Editing a minibinder against Ribonuclease VapC

A tryptophan sits on a helix of the bacterial Ribonuclease VapC, in a site that mixes aromatic rings and leucines with charged and polar side chains. That site is the target of a 63-residue minibinder. All structures and binding outcomes here are computed predictions, with nothing measured in the lab.

Target sequence: MILVDTSVWIDHFRHSEPLLAEALVRQEVVMHPMVIGELATGNLRDRAQTLSDLRSLPPASEASFGEGLHFLESRKLHGKGLGWIDIQLLASAVLGSFRLWSSDKRLRDAAKALDVAFEPKRTS

Starting binder: MSEGVRFYYIQFAIRLSRILRETGDREAGRRVFRVANDLVREFPDDPEALERALAELLERAAR

Predicted starting complex, target first:
Amino acid sequence: MILVDTSVWIDHFRHSEPLLAEALVRQEVVMHPMVIGELATGNLRDRAQTLSDLRSLPPASEASFGEGLHFLESRKLHGKGLGWIDIQLLASAVLGSFRLWSSDKRLRDAAKALDVAFEPKRTS
Amino acid sequence: MSEGVRFYYIQFAIRLSRILRETGDREAGRRVFRVANDLVREFPDDPEALERALAELLERAAR
């Protein structure tokens, strides 16, 4: 199962990458509520329907606030340019045994260090 | 491809994914997805035509 970060959803809207659509059709995608929240702060075409569609995806495991803080501290993720949502997504990937897909370098590097990175076009 | 076409393509993929979770027929899903890719190429700058064609395709897939 692949947890898809906001950056990848936005990248698809900017250019027609079939990899996200392929993962969706193969039923490999999980959705995190923080990703829905970030997308919702932008301009969404057909807003009510788009949010309903995104909410229909299988839910990712969610860390509580306390679990997120503990995860941040125990894995020493502070000071790496990661935001709170990034920490939540990394924690979700570890808790649920997901692979995290992001085009943001700092989030990808952290996911790789935690052995939860999904790298769709490169295996080496 | 226009911004509207990209939108309806991903919307279709999300909705097809839901249908396939309910039916479990992955081979039918691959066939439907191939037809959708052809429709995107047929209507690269006509998002309203694409939306109608994909909606019909989803309706057939749900049966």

The binder lays its first helix across the site, and its second helix adds F33. Each design is compared with the reference, the best binder so far, and its edits carry forward only if it takes that place.

Does the design with R15→Y and F33→T bind more tightly than the starting reference? No, it is predicted to bind far less tightly. Binder R15 forms a salt bridge with target D53, while F33 rests against target A21, E22 and V25. Without that charge and that ring, no reliable bound arrangement emerges, and either loss could be responsible.

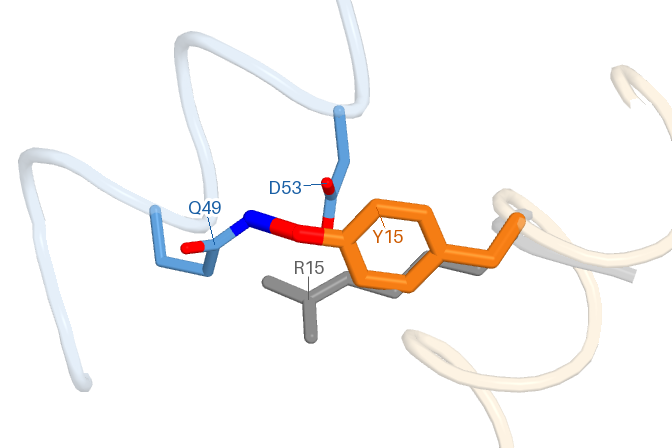
R15→Y near target Q49 and D53, with the old side chain gray, the new one orange and target residues blue. In every panel, a dashed line is a polar contact in that particular model; the text counts only contacts that most of the models share.

Will R6→M and I10→S let the binder engage more strongly? No, modelled binding is much weaker. Binder R6 lies along target R14, H15 and S16, and I10 nestles against target H12, F13, L20 and A21. The edited binder has no clear placement, perhaps because a small, polar serine cannot cover that largely greasy patch.

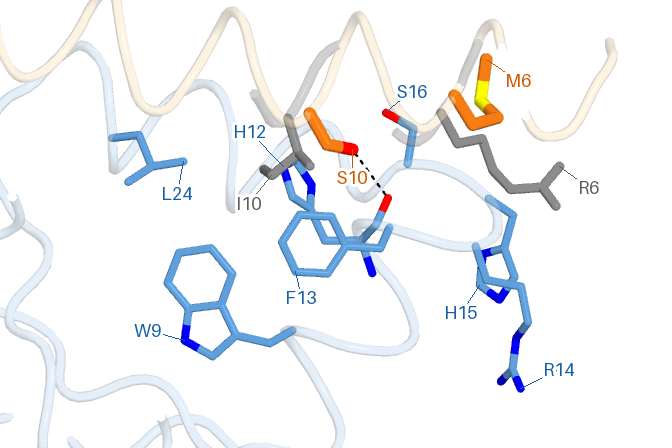
R6→M and I10→S with target W9, H12, F13, R14, H15 and S16.

Are F7→Q and Y9→R bad news for binding? Yes, predicted binding suffers. Binder Q7 keeps the phenylalanine's contacts with target F13 and R45, loses target D46 and hydrogen-bonds to the R45 backbone. Binder position 9 trades packing against target A21 for a hydrogen bond to target S16. The new polar contacts may not repay the loss of the aromatic rings.

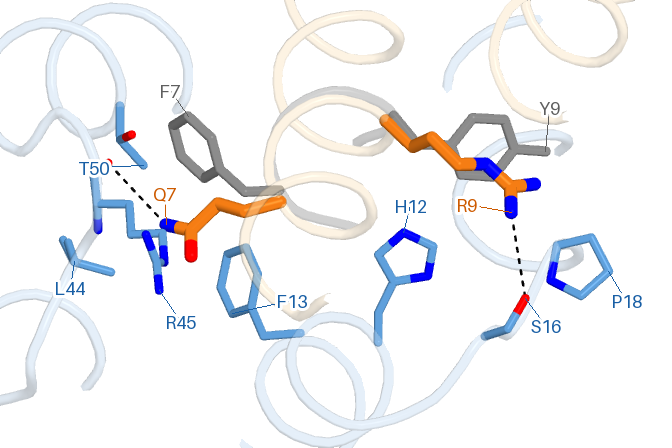
F7→Q and Y9→R with target F13, S16, P18 and R45.

What's the verdict on I10→L with R18→K? Favorable: computed binding is stronger, and this design becomes the reference. Leucine keeps target H12, F13 and L20 but reaches target W9 in place of A21. Binder position 18 only grazes target S56 before and after. Leucine's different branching is the likelier cause, though the edits are not tested separately.

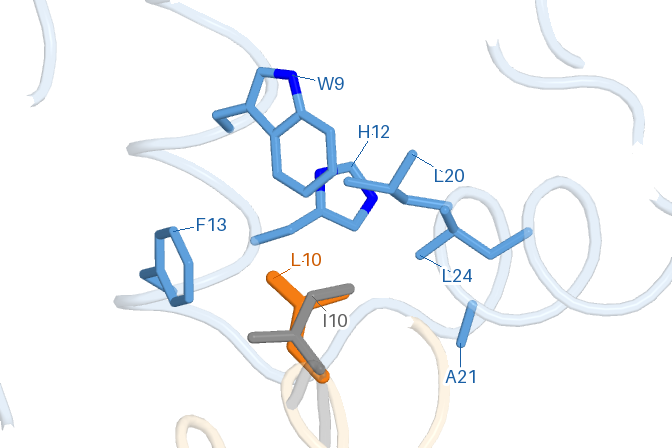
I10→L among target W9, H12, F13, L20, A21 and L24.

Would R15→Y with F33→K bind more weakly or more strongly? Much more weakly, the prediction says, with no dependable pose. Tyrosine cannot keep the salt bridge to target D53, and lysine puts a charge where a ring covered target A21 and V25. Having target E22 nearby apparently does not rescue the pair.

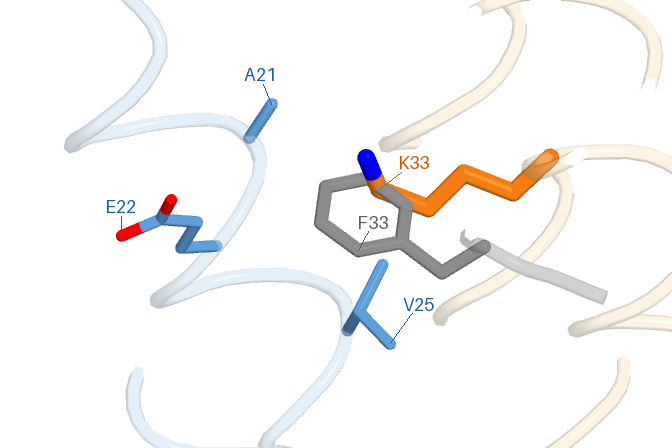
F33→K beside target A21, E22 and V25.

Do Y8→W and A13→M improve, impair or maintain binding? They are expected to impair it badly. Binder Y8 just brushes target R45, whereas A13 sits against target A21 and L24. Methionine may be too long for that space, but there is no trustworthy complex to confirm it.

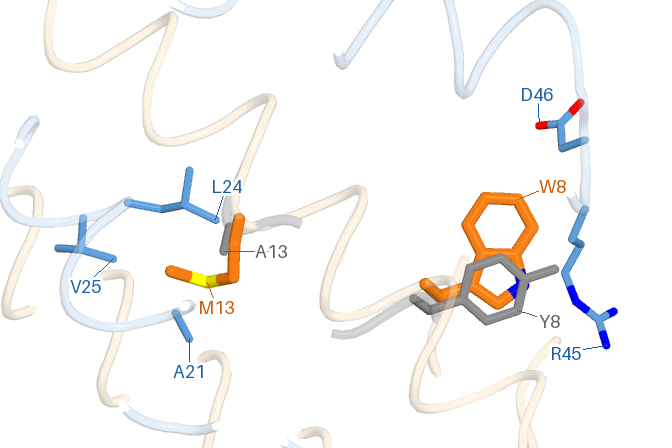
Y8→W and A13→M with target A21, L24, V25, R45 and D46.

Does R6→A make the binder hold more tightly? Yes, predicted binding tightens, giving a new reference. Alanine gives up a hydrogen bond to the backbone of target R14 yet still touches target R14, H15 and S16. Binder E3 now meets target R14, and binder Y9 meets target P18. Removing a long, positive side chain beside a target arginine may let the helix settle better.

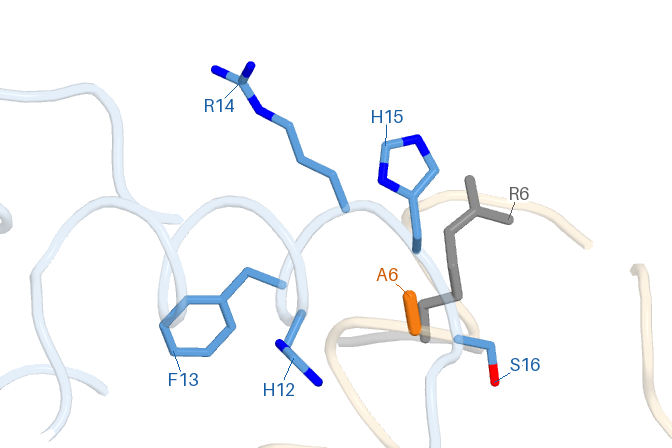
R6→A beside target R14, H15 and S16.

Will S17→V and F33→W strengthen the interaction? No, it is computed to weaken. Binder S17 hydrogen-bonds to target Q27 and the backbone of target L24, while valine, lacking a hydroxyl, simply leans on target L24 and L57. The tryptophan keeps target A21 and V25 but loses E22. The missing hydrogen bonds are a plausible cost, though the larger ring may contribute.

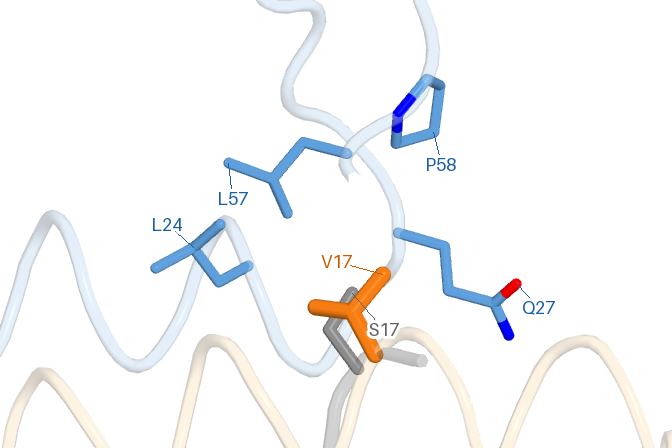
S17→V with target L24, Q27, L57 and P58.

Do I14→N and F33→A spell trouble? Yes, modelled binding falls sharply, and the binder's position becomes uncertain. Binder I14 fits against target W9, L24, D53 and L57. Asparagine brings a polar amide to that mostly nonpolar surface, while alanine removes the ring over target V25. Both probably sacrifice hydrophobic packing.

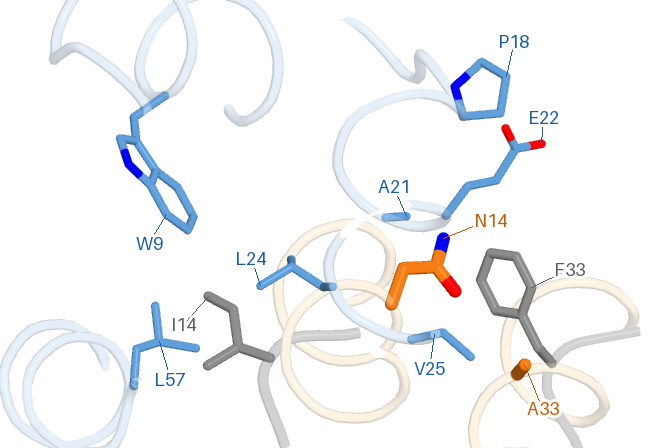
I14→N and F33→A laid onto the earlier design's pose, with target W9, A21, L24, V25 and L57.

What's the verdict on A6→G with S17→K? Unfavorable: predicted binding is far weaker, with no convincing pose. Glycine removes the methyl facing target R14, H15 and S16 and tends to loosen helices. Lysine is probably too long to reproduce serine's close hydrogen bonds with target L24 and Q27.

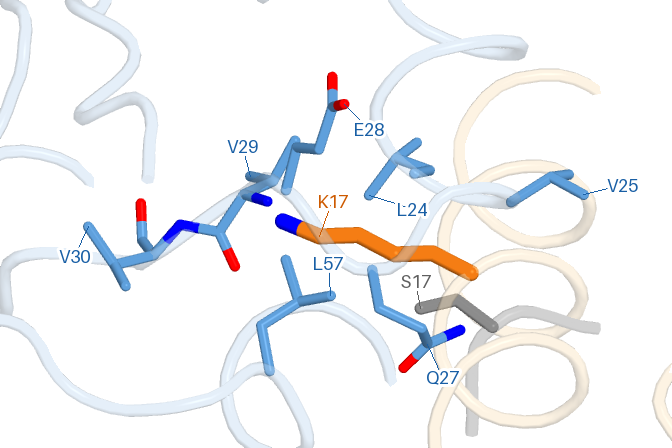
S17→K laid onto the earlier design's pose, with target L24, V25, Q27 and L57.

Would L20→I with F43→Y weaken binding or strengthen it? Strengthen it, by prediction, so both edits join the reference. Binder L20 only skims target V25 and Q27, whereas isoleucine packs against them. Binder position 43, in a loop, makes no lasting target contact either way. That points to the shape of isoleucine, although an indirect effect of the tyrosine remains possible.

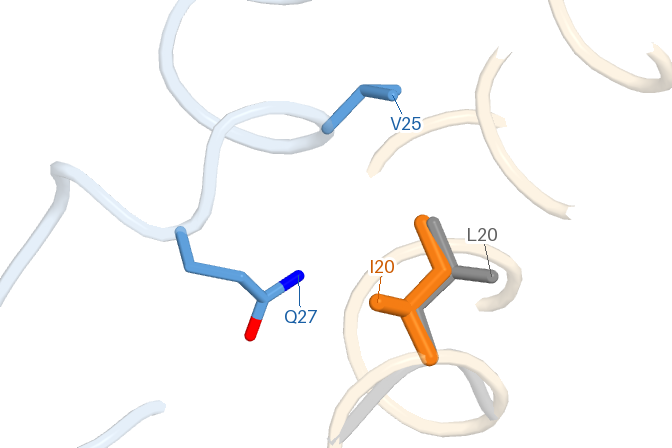
L20→I beside target V25 and Q27.

Do F7→Y and I14→L help binding, hurt it or leave it alone? They are predicted to hurt it. Tyrosine keeps target F13 and R45 and adds hydrogen bonds to target T50 and the R45 backbone. Leucine keeps target W9, D53 and L57 and adds L24 and L54. These contacts do not explain the decline, a reminder that a busier interface is not always a better one.

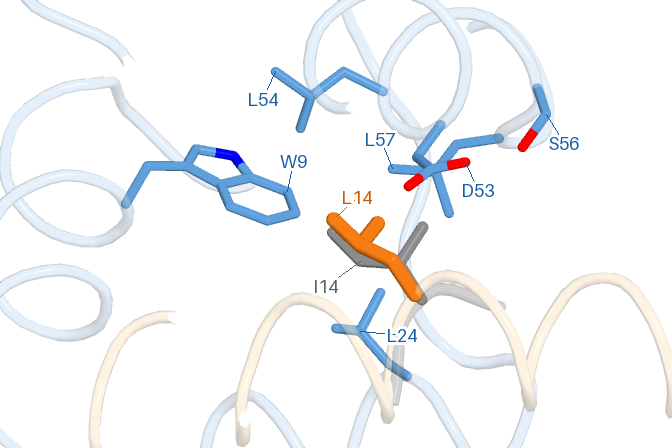
I14→L among target W9, L24, D53, L54 and L57.

Does the design with L10→W and R26→L bind more tightly? No, far less tightly in the prediction. At binder position 10, tryptophan loses target W9 and L20 and touches target T50, suggesting that it cannot fit where leucine does. On the second helix, binder R26 hydrogen-bonds to the backbone of target R26 and contacts target Q27, while its replacement hardly reaches the target.

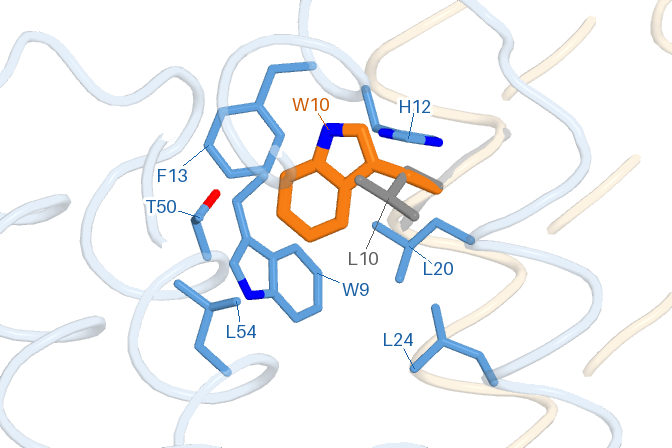
L10→W with target W9, H12, F13, L20 and T50.

Will L10→F alone give a stronger grip? No, the computed grip is much weaker. Phenylalanine keeps target H12, F13 and L20, but loses target W9 and meets E17 and A21 instead. This single edit shows that binder position 10 needs more than hydrophobicity: a flat, rigid ring seems to be the wrong shape.

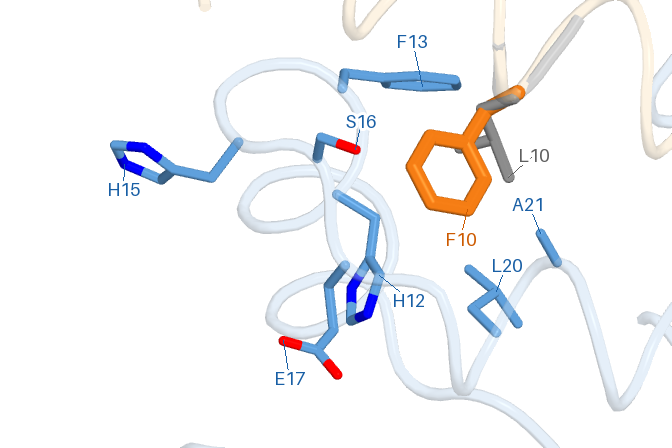
L10→F with target H12, F13, E17, L20 and A21.

Is Q11→A bad news? No, it is neutral: predicted binding is about the same, and the reference stands. Binder Q11 makes only glancing contact with target D46 and D53, and alanine makes none that persists, so there seems little to lose.

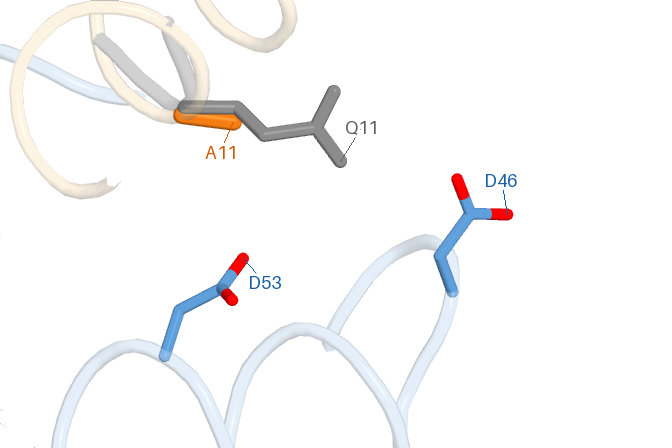
Q11→A near target D46 and D53.

What's the verdict on L10→W with R15→Y? Unfavorable, with a large drop in modelled binding. Tryptophan again loses target W9 and L20, and tyrosine gives up arginine's contact with target Q49 and salt bridge to target D53. As in the other design with this tryptophan, binder E3, F7 and Y9 lose target R14, F13 and P18, respectively, hinting that the bulky ring displaces that end of the helix.

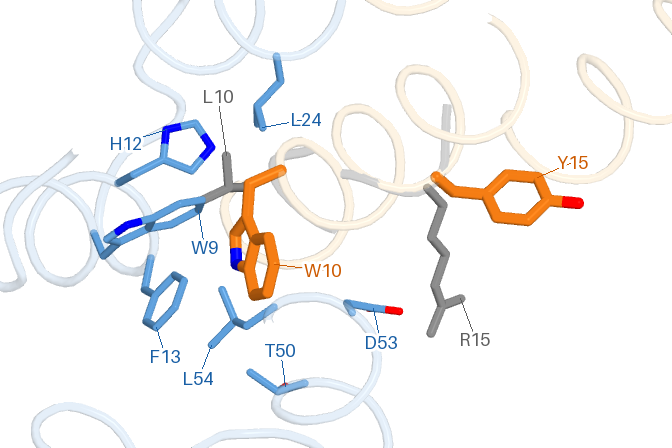
L10→W and R15→Y with target W9, H12, F13 and D53.

Would I19→V with E48→D bind more weakly or more strongly? Probably neither: the predictions are roughly equal, and the edits are not kept. Binder position 19 is on the first helix and 48 on the third, and neither holds a target contact before or after these conservative edits.

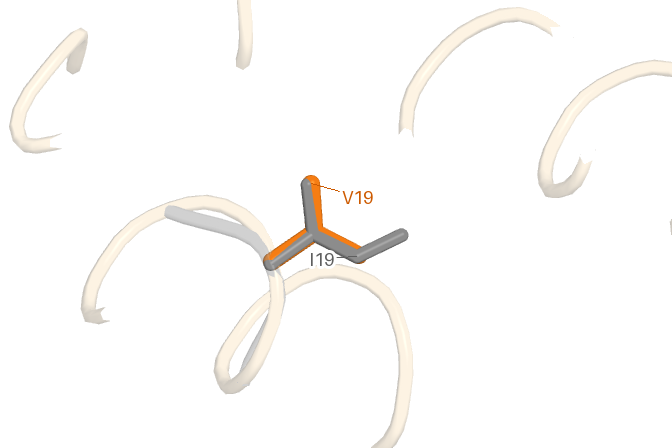
I19→V, with no target residue close enough to draw.

The best design carries R6→A, I10→L, R18→K, L20→I and F43→Y. It is predicted to bind far better than the starting binder, with a confidently modelled interface.

Final binder: MSEGVAFYYLQFAIRLSKIIRETGDREAGRRVFRVANDLVREYPDDPEALERALAELLERAAR

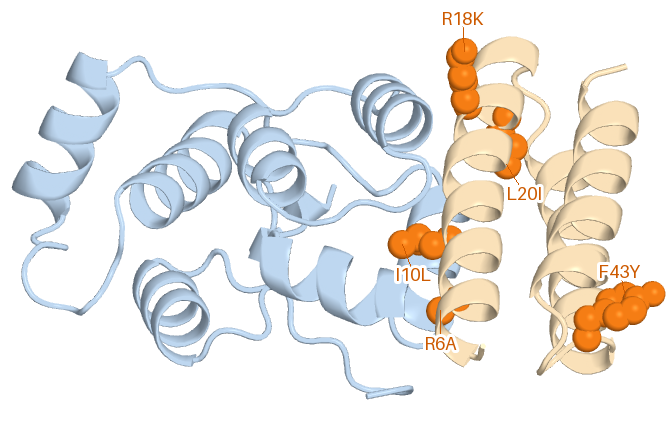
The final complex, with the target pale blue, the binder pale orange and side chains that differ from the start as orange spheres.

For this target, the predictions favor a helix with a closely fitted aliphatic center: leucine at binder position 10 against target W9, H12, F13 and L20, alongside binder A13 and I14. Toward the ends, they favor alanine over arginine at binder position 6, and isoleucine at 20 against target V25 and Q27. Binder F7 and F33 supply flanking rings, binder R15 pairs with target D53, and binder S17 hydrogen-bonds to target L24 and Q27. Binder positions 11, 19 and 48 tolerate the edits tried.

The preferences at binder positions 6 and 10 have support from single edits, while the others are inferred from pairs. With that caution, the predictions argue against aromatic rings at 10, extra bulk at 13, polar side chains at 10 or 14, and giving up the charge at 15, the hydroxyl at 17 or the phenylalanines at 7 and 33.